Ureidoglycolate hydrolase, from Candidatus Bathyarchaeota archaeon, is the target.

Target sequence: MEQKYKRYISEIVHVPYPTAVPGQKPFREMLWIDSTDIPTLPHHFEIMIIRKEGVRDGVSDVARVPPDSKLVQEHMKRVHSGLPNEPKGEIWPPLYRTKEGEIIARGWPMYHTADEIFLFIGTDPENPLDLGGEVEFWLGCGEDAEKYIITKPTCIHIPAGLVHAPIVFRNVRRPFIEVICYTKPVLDEHPVPVLPPNYKKP

Starting binder sequence: LEGLEITKEEFEELIEFQFDTFEEEDDTDKAFAIILKEILKRLPQFAKLIDPELEDGEKVSKFFLYGAKKFGYLP

Predicted complex (target, then binder):
Amino acid sequence: MEQKYKRYISEIVHVPYPTAVPGQKPFREMLWIDSTDIPTLPHHFEIMIIRKEGVRDGVSDVARVPPDSKLVQEHMKRVHSGLPNEPKGEIWPPLYRTKEGEIIARGWPMYHTADEIFLFIGTDPENPLDLGGEVEFWLGCGEDAEKYIITKPTCIHIPAGLVHAPIVFRNVRRPFIEVICYTKPVLDEHPVPVLPPNYKKP
Amino acid sequence: LEGLEITKEEFEELIEFQFDTFEEEDDTDKAFAIILKEILKRLPQFAKLIDPELEDGEKVSKFFLYGAKKFGYLP
């Protein structure tokens, strides 16, 4: 029997996440699925398995990324500038090329040109309303930014243009899942290197 | 801050100074103070344009927000 719906099904791609300390295991594992894998999929999904405490703020989370890594390969397929006449083979935020030619990853506060949806989901089947950790989530830009504390399974809708981050993971008692849906087939990220004035680096 | 004279290159150098400061300084309030001092050193006119009653973090945040708008990091 022909598998006539196989074009709608793909395994999700594991993309190794960089660490600030070489050889250290990342605090989160990153999984991607989008139109690269399923051409008719209208969204880009980034799924994170949060294993321990960590941060995304653009200042505490900087990591070196080997240019021949799977992260760079997958990034070039899936992440775009959002600009017309995009050059081929370039890298875009959250990856940056230094003056010395190295590639770094850093998670500045940023916005997107399409709506984004975050889902935080616990992994304890005995306690489905326990996230297993705490997420400090910032919405808004600079002095307009507000901090939200998340300790239960939660959905966050981020309209296009709304700056978000830092994101801080604390008190991780059990691994939990962050699903991020970008409501367009490919991701663009527009960093805004402005920290909230009352942000405290963990 | 409409009167603040700054080039994109000077702004981007201060973005890197912000990063370097936070990398070396674990106390966020001290990091903001160090960054503000550097902004004032490179751009003395900032002192005349910024509300002196603001906290260091607020002054730094307003500076980077202004530059982000000016140089196309925000729409």
């Amino acid at each position: 029997m022909e598998q006539k719906y196989k074009r709608y099904i793909s395994e999700i791609v594991h993309v190794p996440y960089p660490t600030a300390v070489p050889g250290q295991k990342p605090f989160r594992e990153m999984l991607w699925i989008d139109s690269t894998d399923i051409p008719t999929l209208p969204h880009h999904f980034e799924i994170m398995i949060i294993r321990k405490e960590g941060v995304r703020d653009g200042v505490s989370d900087v990591a070196r990324v080997p240019p021949d890594s799977k992260l760079v390969q997958e990034h070039m397929k899936r992440v775009h500038s959002g600009l017309p006449n995009e050059p081929k083979g370039e890298i875009w935020p959250p990856l940056y090329r230094t003056k010395e030619g190295e590639i770094i990853a850093r998670g500045w506060p940023m916005y997107h040109t399409a709506d984004e949806i975050f889902l935080f989901i616990g992994t304890d089947p005995e306690n489905p309303l326990d996230l297993g950790g705490e997420v400090e989530f910032w919405l808004g830009c600079g002095e307009d930014a507000e901090k939200y504390i998340i300790t239960k399974p939660t959905c966050i809708h981020i309209p296009a243009g709304l700056v978000h981050a830092p994101i801080v993971f604390r008190n991780v008692r059990r691994p939990f899942i962050e699903v991020i849906c970008y409501t367009k087939p490919v991701l663009d990220e527009h960093p805004v290197p402005v920290l909230p004035p009352n942000y405290k680096k963990p | 801050l409409e009167g603040l004279e700054i080039t994109k290159e000077e702004f981007e150098e201060l973005i890197e100074f912000q990063f370097d400061t936070f990398e070396e300084e674990d106390d966020t309030d001290k990091a903001f103070a160090i960054i503000l001092k550097e902004i004032l050193k490179r751009l003395p006119q900032f002192a005349k344009l910024i509300d002196p009653e603001l906290e260091d973090g607020e002054k730094v945040s307003k500076f980077f927000l202004y530059g982000a708008k000016k140089f196309g990091y925000l729409p």

Structures and outcomes alike are computed, not measured: the effect of each sequence change is inferred from how favorably a structure prediction model scores the interface.

### Round 1: G57I

Gly57 sits on the binder's fourth helix, where it makes only slight contact with the target's Pro197. The substitution puts a large, branched, nonpolar side chain in place of a residue that has none. G57I is predicted to destabilize the complex strongly, and the working design stays as it is. The model no longer places the binder with confidence, so no new contacts can be read for Ile57. The likely reason is bulk: a side chain this size may not fit where the helix runs close to the target.

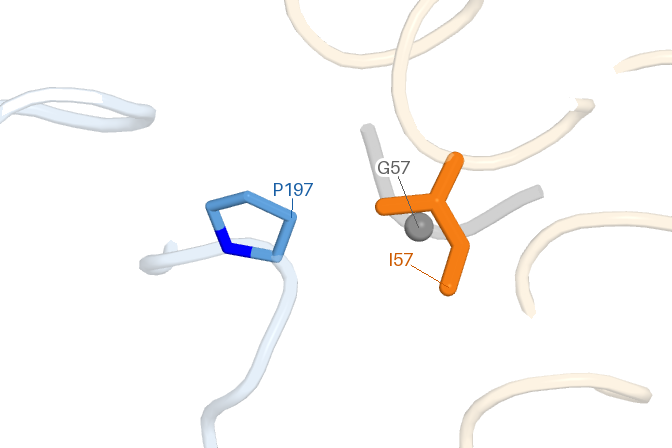
Close-up of G57I, with the old side chain in gray, the new one in orange and the target's Pro197 in blue. Here and below, any dashes link polar atoms that lie close in one sampled model; some don't hold up in repeat predictions, and the text doesn't count them.

### Round 2: F19H

Phe19, on the binder's first helix, lies against two target residues, Val62 and Arg106. Histidine keeps an aromatic ring, but a smaller and more polar one. The variant ranks worse than the working design, which is kept. His19 still rests on the target's Arg106 but loses Val62. A polar ring is probably a poorer partner for the nonpolar part of this surface.

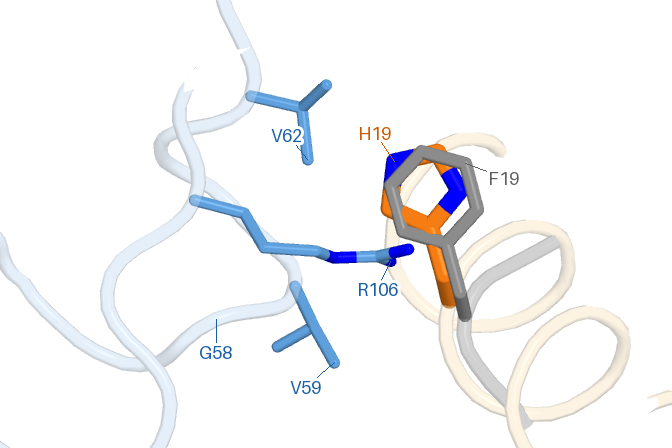
Close-up of F19H, with the target's Gly58, Val59, Val62 and Arg106.

### Round 3: S61R + Y73F

Two binder positions change together. Ser61, on the fourth helix, uses its side chain to hydrogen-bond to the backbone of the target's Glu143, and it also sits against Pro197. Tyr73, in the loop near the end of the chain, covers the target's Pro193. S61R brings in a long, positively charged side chain, while Y73F removes only a hydroxyl group. Together they are predicted to be highly deleterious, and neither is carried forward. With no reliable placement of the binder, the new contacts are unknown. Arginine's much greater size is a plausible cause, but the pair does not show which substitution does the harm.

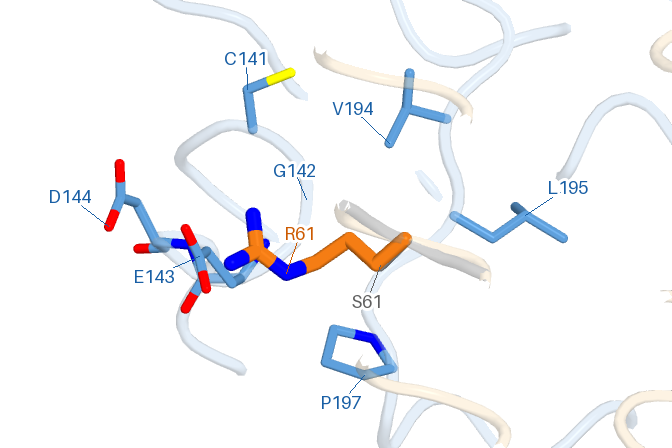
Close-up of S61R, laid onto the earlier design's pose, with the target's Cys141, Gly142, Glu143, Asp144, Val194, Leu195 and Pro197.

### Round 4: A68G + Y73N

Ala68, on the binder's fourth helix, lightly touches the target's Val192 and Val194. Tyr73 again starts out against Pro193. This round trims Ala68 to glycine and replaces the tyrosine with asparagine, which is small, polar and not aromatic. The pair is predicted to diminish binding severely, so the working design keeps both original residues. Here too the model finds no trustworthy arrangement, and the contacts of Gly68 and Asn73 cannot be described. Losing the aromatic ring beside a proline may contribute, though the glycine could matter as much.

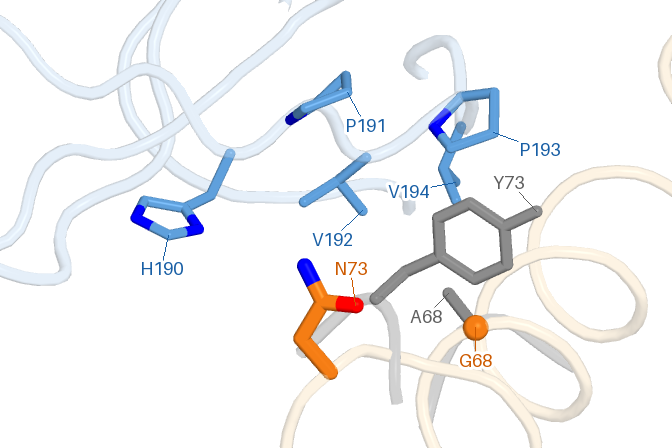
Close-up of Y73N and A68G, laid onto the earlier design's pose, with the target's His190, Pro191, Val192, Pro193 and Val194.

### Round 5: G57A

Position 57 returns, still a glycine that just reaches the target's Pro197. Alanine adds a single methyl group. This substitution is predicted to stabilize the complex, and G57A joins the working design. Ala57 now rests properly against Pro197. Elsewhere, the binder's Phe19 gives up Val62 and gains the target's Trp108 and Pro193, while the binder's Asp26 loses its salt bridge with Lys201. A small nonpolar group probably suits the proline, adding contact without the bulk of isoleucine.

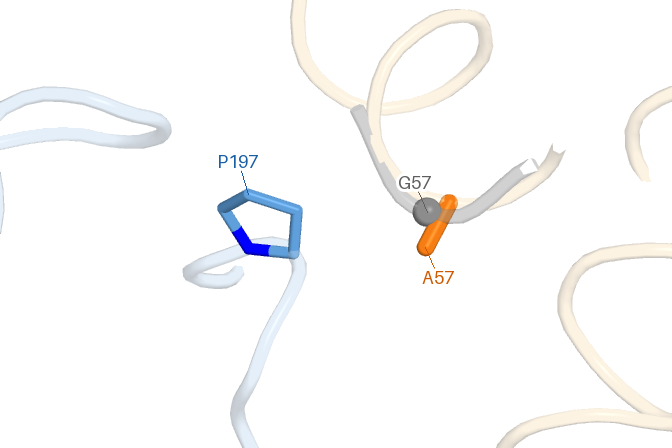
Close-up of G57A, with the target's Pro197.

### Round 6: E58Q

Glu58 is the next residue along the fourth helix, and it too lies against the target's Pro197. Glutamine has nearly the same size and shape but carries no charge. The variant is predicted to bind more tightly than the working design and replaces it. Gln58 keeps the contact with Pro197, so the contact list alone does not account for the gain. One inference is that a negative charge earns little beside a proline, which offers it no opposite charge.

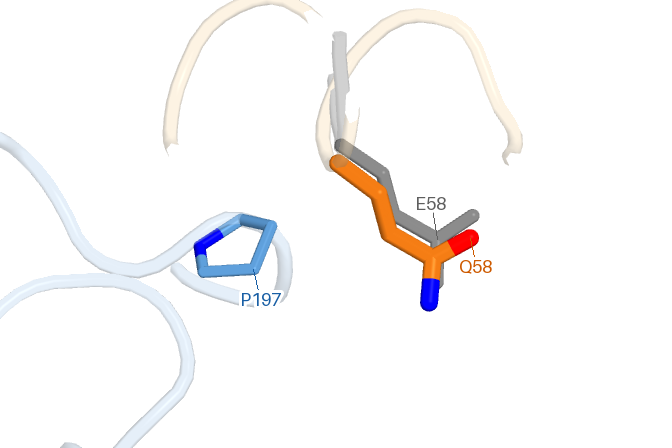
Close-up of E58Q, with the target's Pro197.

### Round 7: F22M + A68S

Phe22, on the binder's first helix, sits against the target's Val59, Leu195 and Lys201, and its backbone hydrogen-bonds to Lys201. Ala68 has only light contact with Val192 and Val194. The round swaps the phenylalanine for methionine, which is flexible and nonpolar, and the alanine for serine, which is small and polar. The combination ranks better, and both substitutions are carried forward. Met22 keeps Val59, Leu195 and the backbone hydrogen bond but no longer leans on Lys201. Ser68 brushes Val192, Pro193 and Val194, while the binder's Phe64 loses its closer contact with Val194. Methionine probably does well enough here because it remains nonpolar, but the gain cannot be assigned to either substitution.

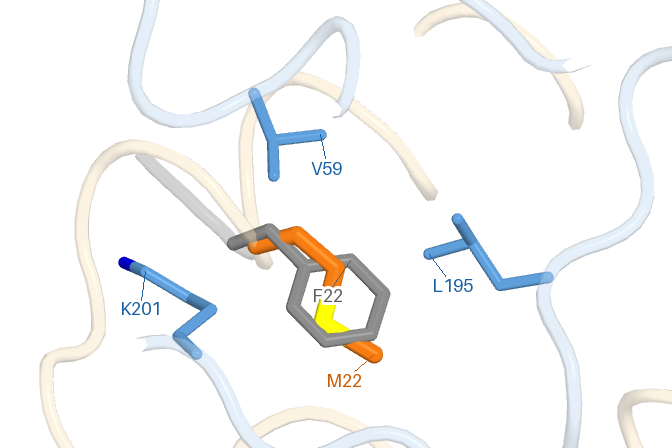
Close-up of F22M, with the target's Val59, Leu195 and Lys201.

### Round 8: F32L + L65V

Phe32, on the binder's second helix, covers the target's Pro197. Leu65, on the fourth, has slight contact with Cys141 and Val194. Both are replaced by smaller nonpolar residues. The double variant is predicted to bind more weakly, and the working design is unchanged. Leu32 has no steady contact with the target, whereas Val65 settles against Val194 and the binder's Leu74 gains Cys141. The lost cover over Pro197 is the likelier cause, since leucine lacks phenylalanine's broad ring, but the two effects are not separated.

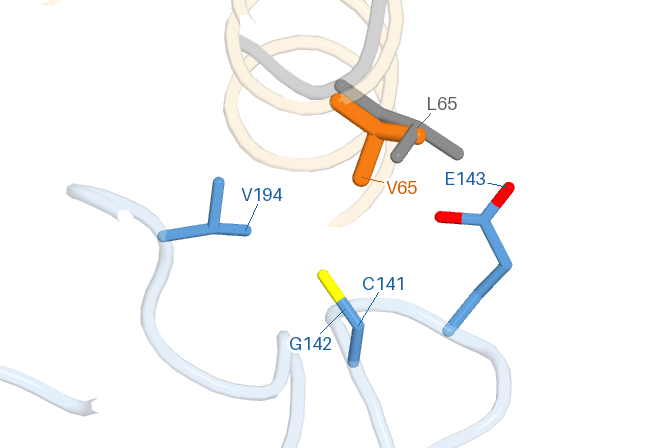
Close-up of L65V, with the target's Cys141, Gly142, Glu143 and Val194.

### Round 9: E23V

Glu23, on the binder's first helix, lies at the edge of the interface, just within reach of the target's Val59, Val62 and Lys201. Valine is smaller, nonpolar and uncharged. This substitution is predicted to be deleterious, and Glu23 stays. The result comes despite a firmer contact, as Val23 now sits against Val59. The contacts therefore do not explain the loss, though giving up a negative charge near the positively charged Lys201 may be part of it.

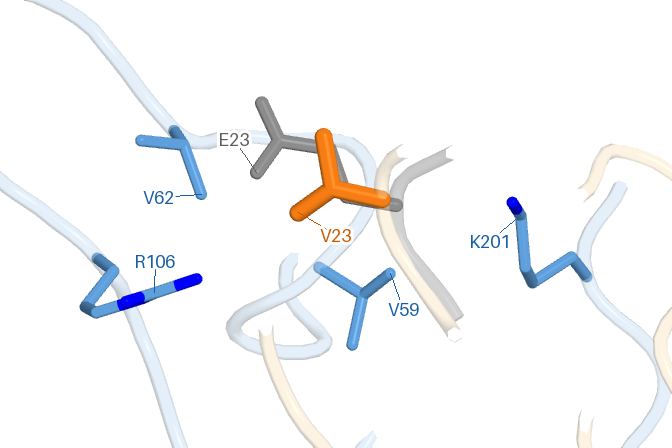
Close-up of E23V, with the target's Val59, Val62, Arg106 and Lys201.

### Round 10: F64L

Phe64, on the binder's fourth helix, makes marginal contact with the target's Pro193 and Val194. Leucine is also nonpolar but has no aromatic ring. F64L is predicted to destabilize the complex by a wide margin, and the working design keeps its phenylalanine. On paper the contacts improve: Leu64 rests on Val194, the binder's Met22 regains Lys201, and Ser61 hydrogen-bonds to the backbone of Glu143. Nothing in that list explains so large a drop. The missing aromatic ring is the obvious suspect, but only a suspect.

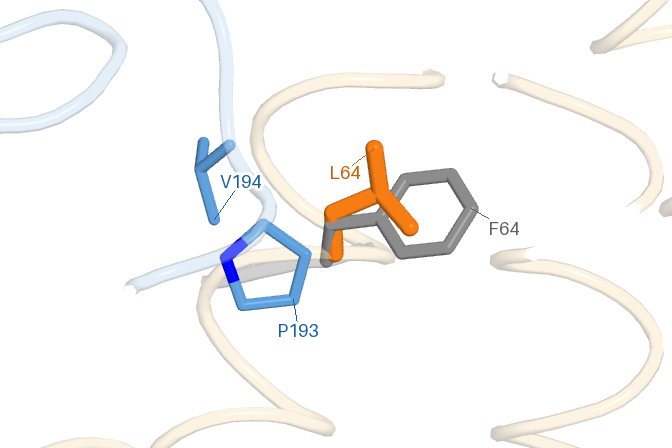
Close-up of F64L, with the target's Pro193 and Val194.

### Round 11: F19Y + L65E

In the working design, the binder's Phe19 touches the target's Val59, Trp108 and Pro193, and Leu65 lightly meets Cys141 and Val194. Tyrosine keeps the aromatic ring and adds a hydroxyl, while glutamate exchanges a nonpolar side chain for a negatively charged one. The pair is predicted to be neutral, and the working design stands. Tyr19 keeps all three contacts and adds Arg106. Glu65 sits against Cys141 and Val194 but lies close to the target's Asp144, a like charge, and the binder's Gln58 gains Glu143. The retained ring may be why position 19 tolerates the change, although opposing effects from the two substitutions could also cancel.

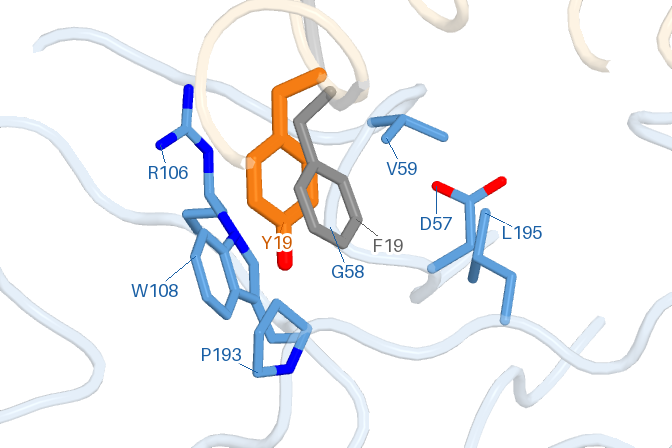
Close-up of F19Y, with the target's Asp57, Gly58, Val59, Arg106, Trp108, Pro193 and Leu195.

### Round 12: F19N + T28S

Phe19 starts with the same three contacts, to Val59, Trp108 and Pro193 of the target. Thr28, on the binder's second helix, sits against Lys200 and hydrogen-bonds through its side chain to the backbone of Lys201. Asparagine is small and polar, and serine is threonine without its methyl group. Together they are predicted to weaken binding greatly, and neither is kept. Asn19 hydrogen-bonds to Arg106 and Trp108 and rests on both, but it loses Val59 and Pro193. Ser28 keeps its hydrogen bond and drops Lys200, while the binder's Leu65 gains Val194. New hydrogen bonds probably do not repay the lost nonpolar aromatic surface, though T28S may share the blame.

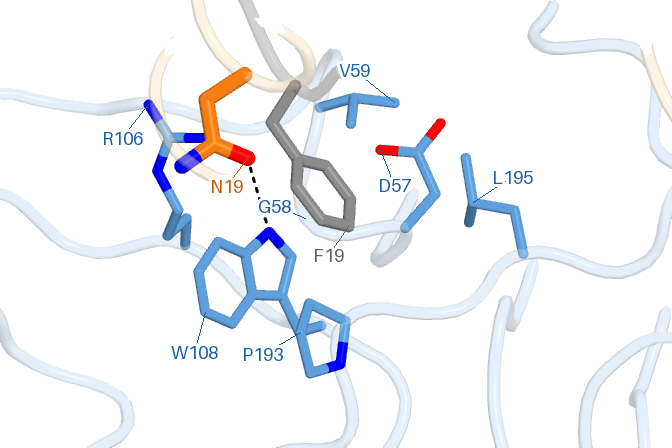
Close-up of F19N, with the target's Asp57, Gly58, Val59, Arg106, Trp108, Pro193 and Leu195.

### Round 13: F64Y

The binder's Phe64, with its faint contacts to Pro193 and Val194, is changed again. Tyrosine preserves the ring and adds a polar hydroxyl. The variant ranks worse, so Phe64 remains in the working design. Tyr64 touches the same two target residues just as lightly, and the contacts give no account of the loss. The added polarity may be unwelcome in largely nonpolar surroundings.

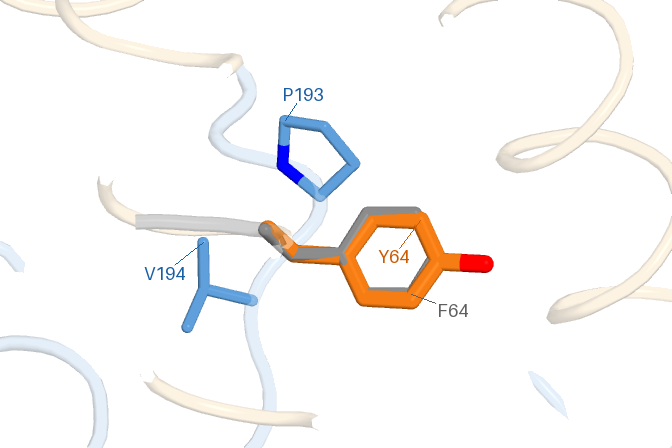
Close-up of F64Y, with the target's Pro193 and Val194.

### Round 14: L65I

Leu65 still has slight contact with the target's Cys141 and Val194. Isoleucine has the same size and the same nonpolar character, with its branch placed differently. The substitution is predicted to make no real difference, and the working design keeps leucine. Ile65 rests more fully on Val194, and the binder's Ser61 gains a hydrogen bond to the backbone of Glu143. So similar a side chain would be expected to change little.

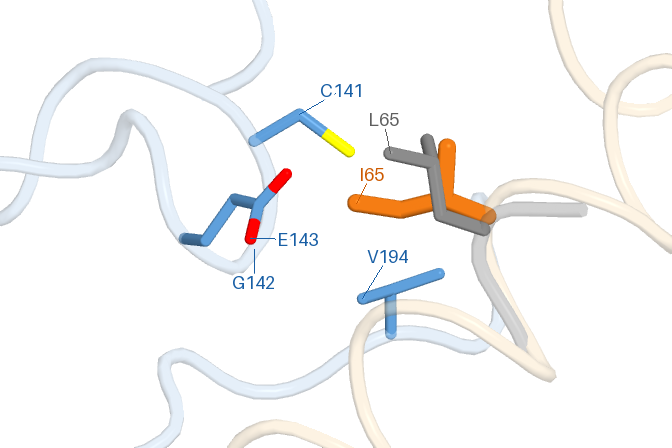
Close-up of L65I, with the target's Cys141, Gly142, Glu143 and Val194.

### Round 15: F19L

Phe19 once more begins against Val59, Trp108 and Pro193 of the target. Leucine stays nonpolar but gives up the aromatic ring. F19L is predicted to diminish binding, and it is not adopted. Leu19 touches Arg106 and Trp108 but loses Val59 and Pro193. Other parts of the binder gain contacts: Phe64 with Val194, Tyr73 with Pro87, and the backbone of Phe71 through a hydrogen bond to Asn85. These do not make up the difference, probably because leucine offers less surface than the flat ring it replaces.

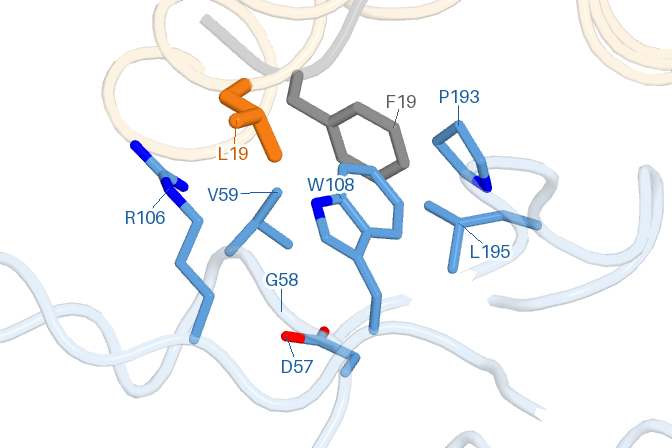
Close-up of F19L, with the target's Asp57, Gly58, Val59, Arg106, Trp108, Pro193 and Leu195.

### The resulting design

The best design overall is the working design from round 7, which carries G57A, E58Q, F22M and A68S. It ranks far better than the starting design, and its predicted interface is a confident one.

Final binder sequence: LEGLEITKEEFEELIEFQFDTMEEEDDTDKAFAIILKEILKRLPQFAKLIDPELEDAQKVSKFFLYGSKKFGYLP

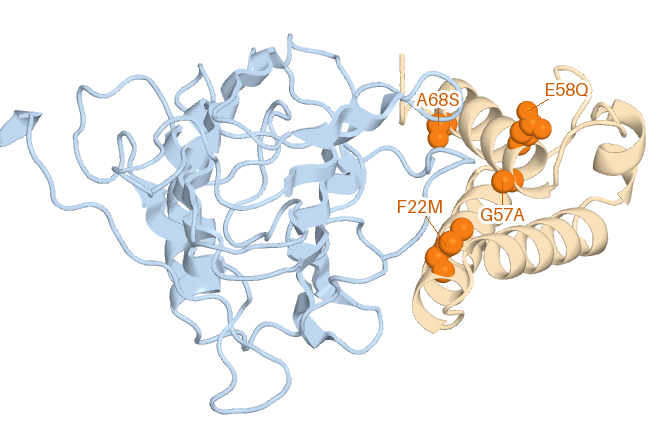
The whole final complex, with the target in pale blue, the binder in pale orange and the side chains that differ from the start as orange spheres.

### What this target wants from a binder

The predictions favor a binder that covers the target's proline-rich and nonpolar surface closely. Position 19 calls for an aromatic, largely nonpolar side chain against Val59, Trp108 and Pro193. Phenylalanine serves best, tyrosine appears tolerable, and histidine, leucine and, in a pair, asparagine all fare worse. Position 64 favors phenylalanine itself, for reasons the contacts leave open.

Beside Pro197, position 57 wants something small: alanine is preferred to glycine, and isoleucine is to be avoided. Position 58 favors uncharged glutamine over glutamate. Phe32 seems worth keeping over the same proline, although its only test came in a pair. Methionine at 22 and serine at 68 are favored together, with their separate shares unknown.

Position 65 is forgiving, at least toward isoleucine. Glu23 is better kept than replaced by valine. Ser61 and Tyr73 are safest left alone, since the pairs that changed them fared very badly, but neither has been tested by itself. The binder's Glu16, Asp29 and Lys62 form salt bridges with the target's Lys99, Lys200 and Glu143. That matching of charges makes chemical sense, but no round tests it.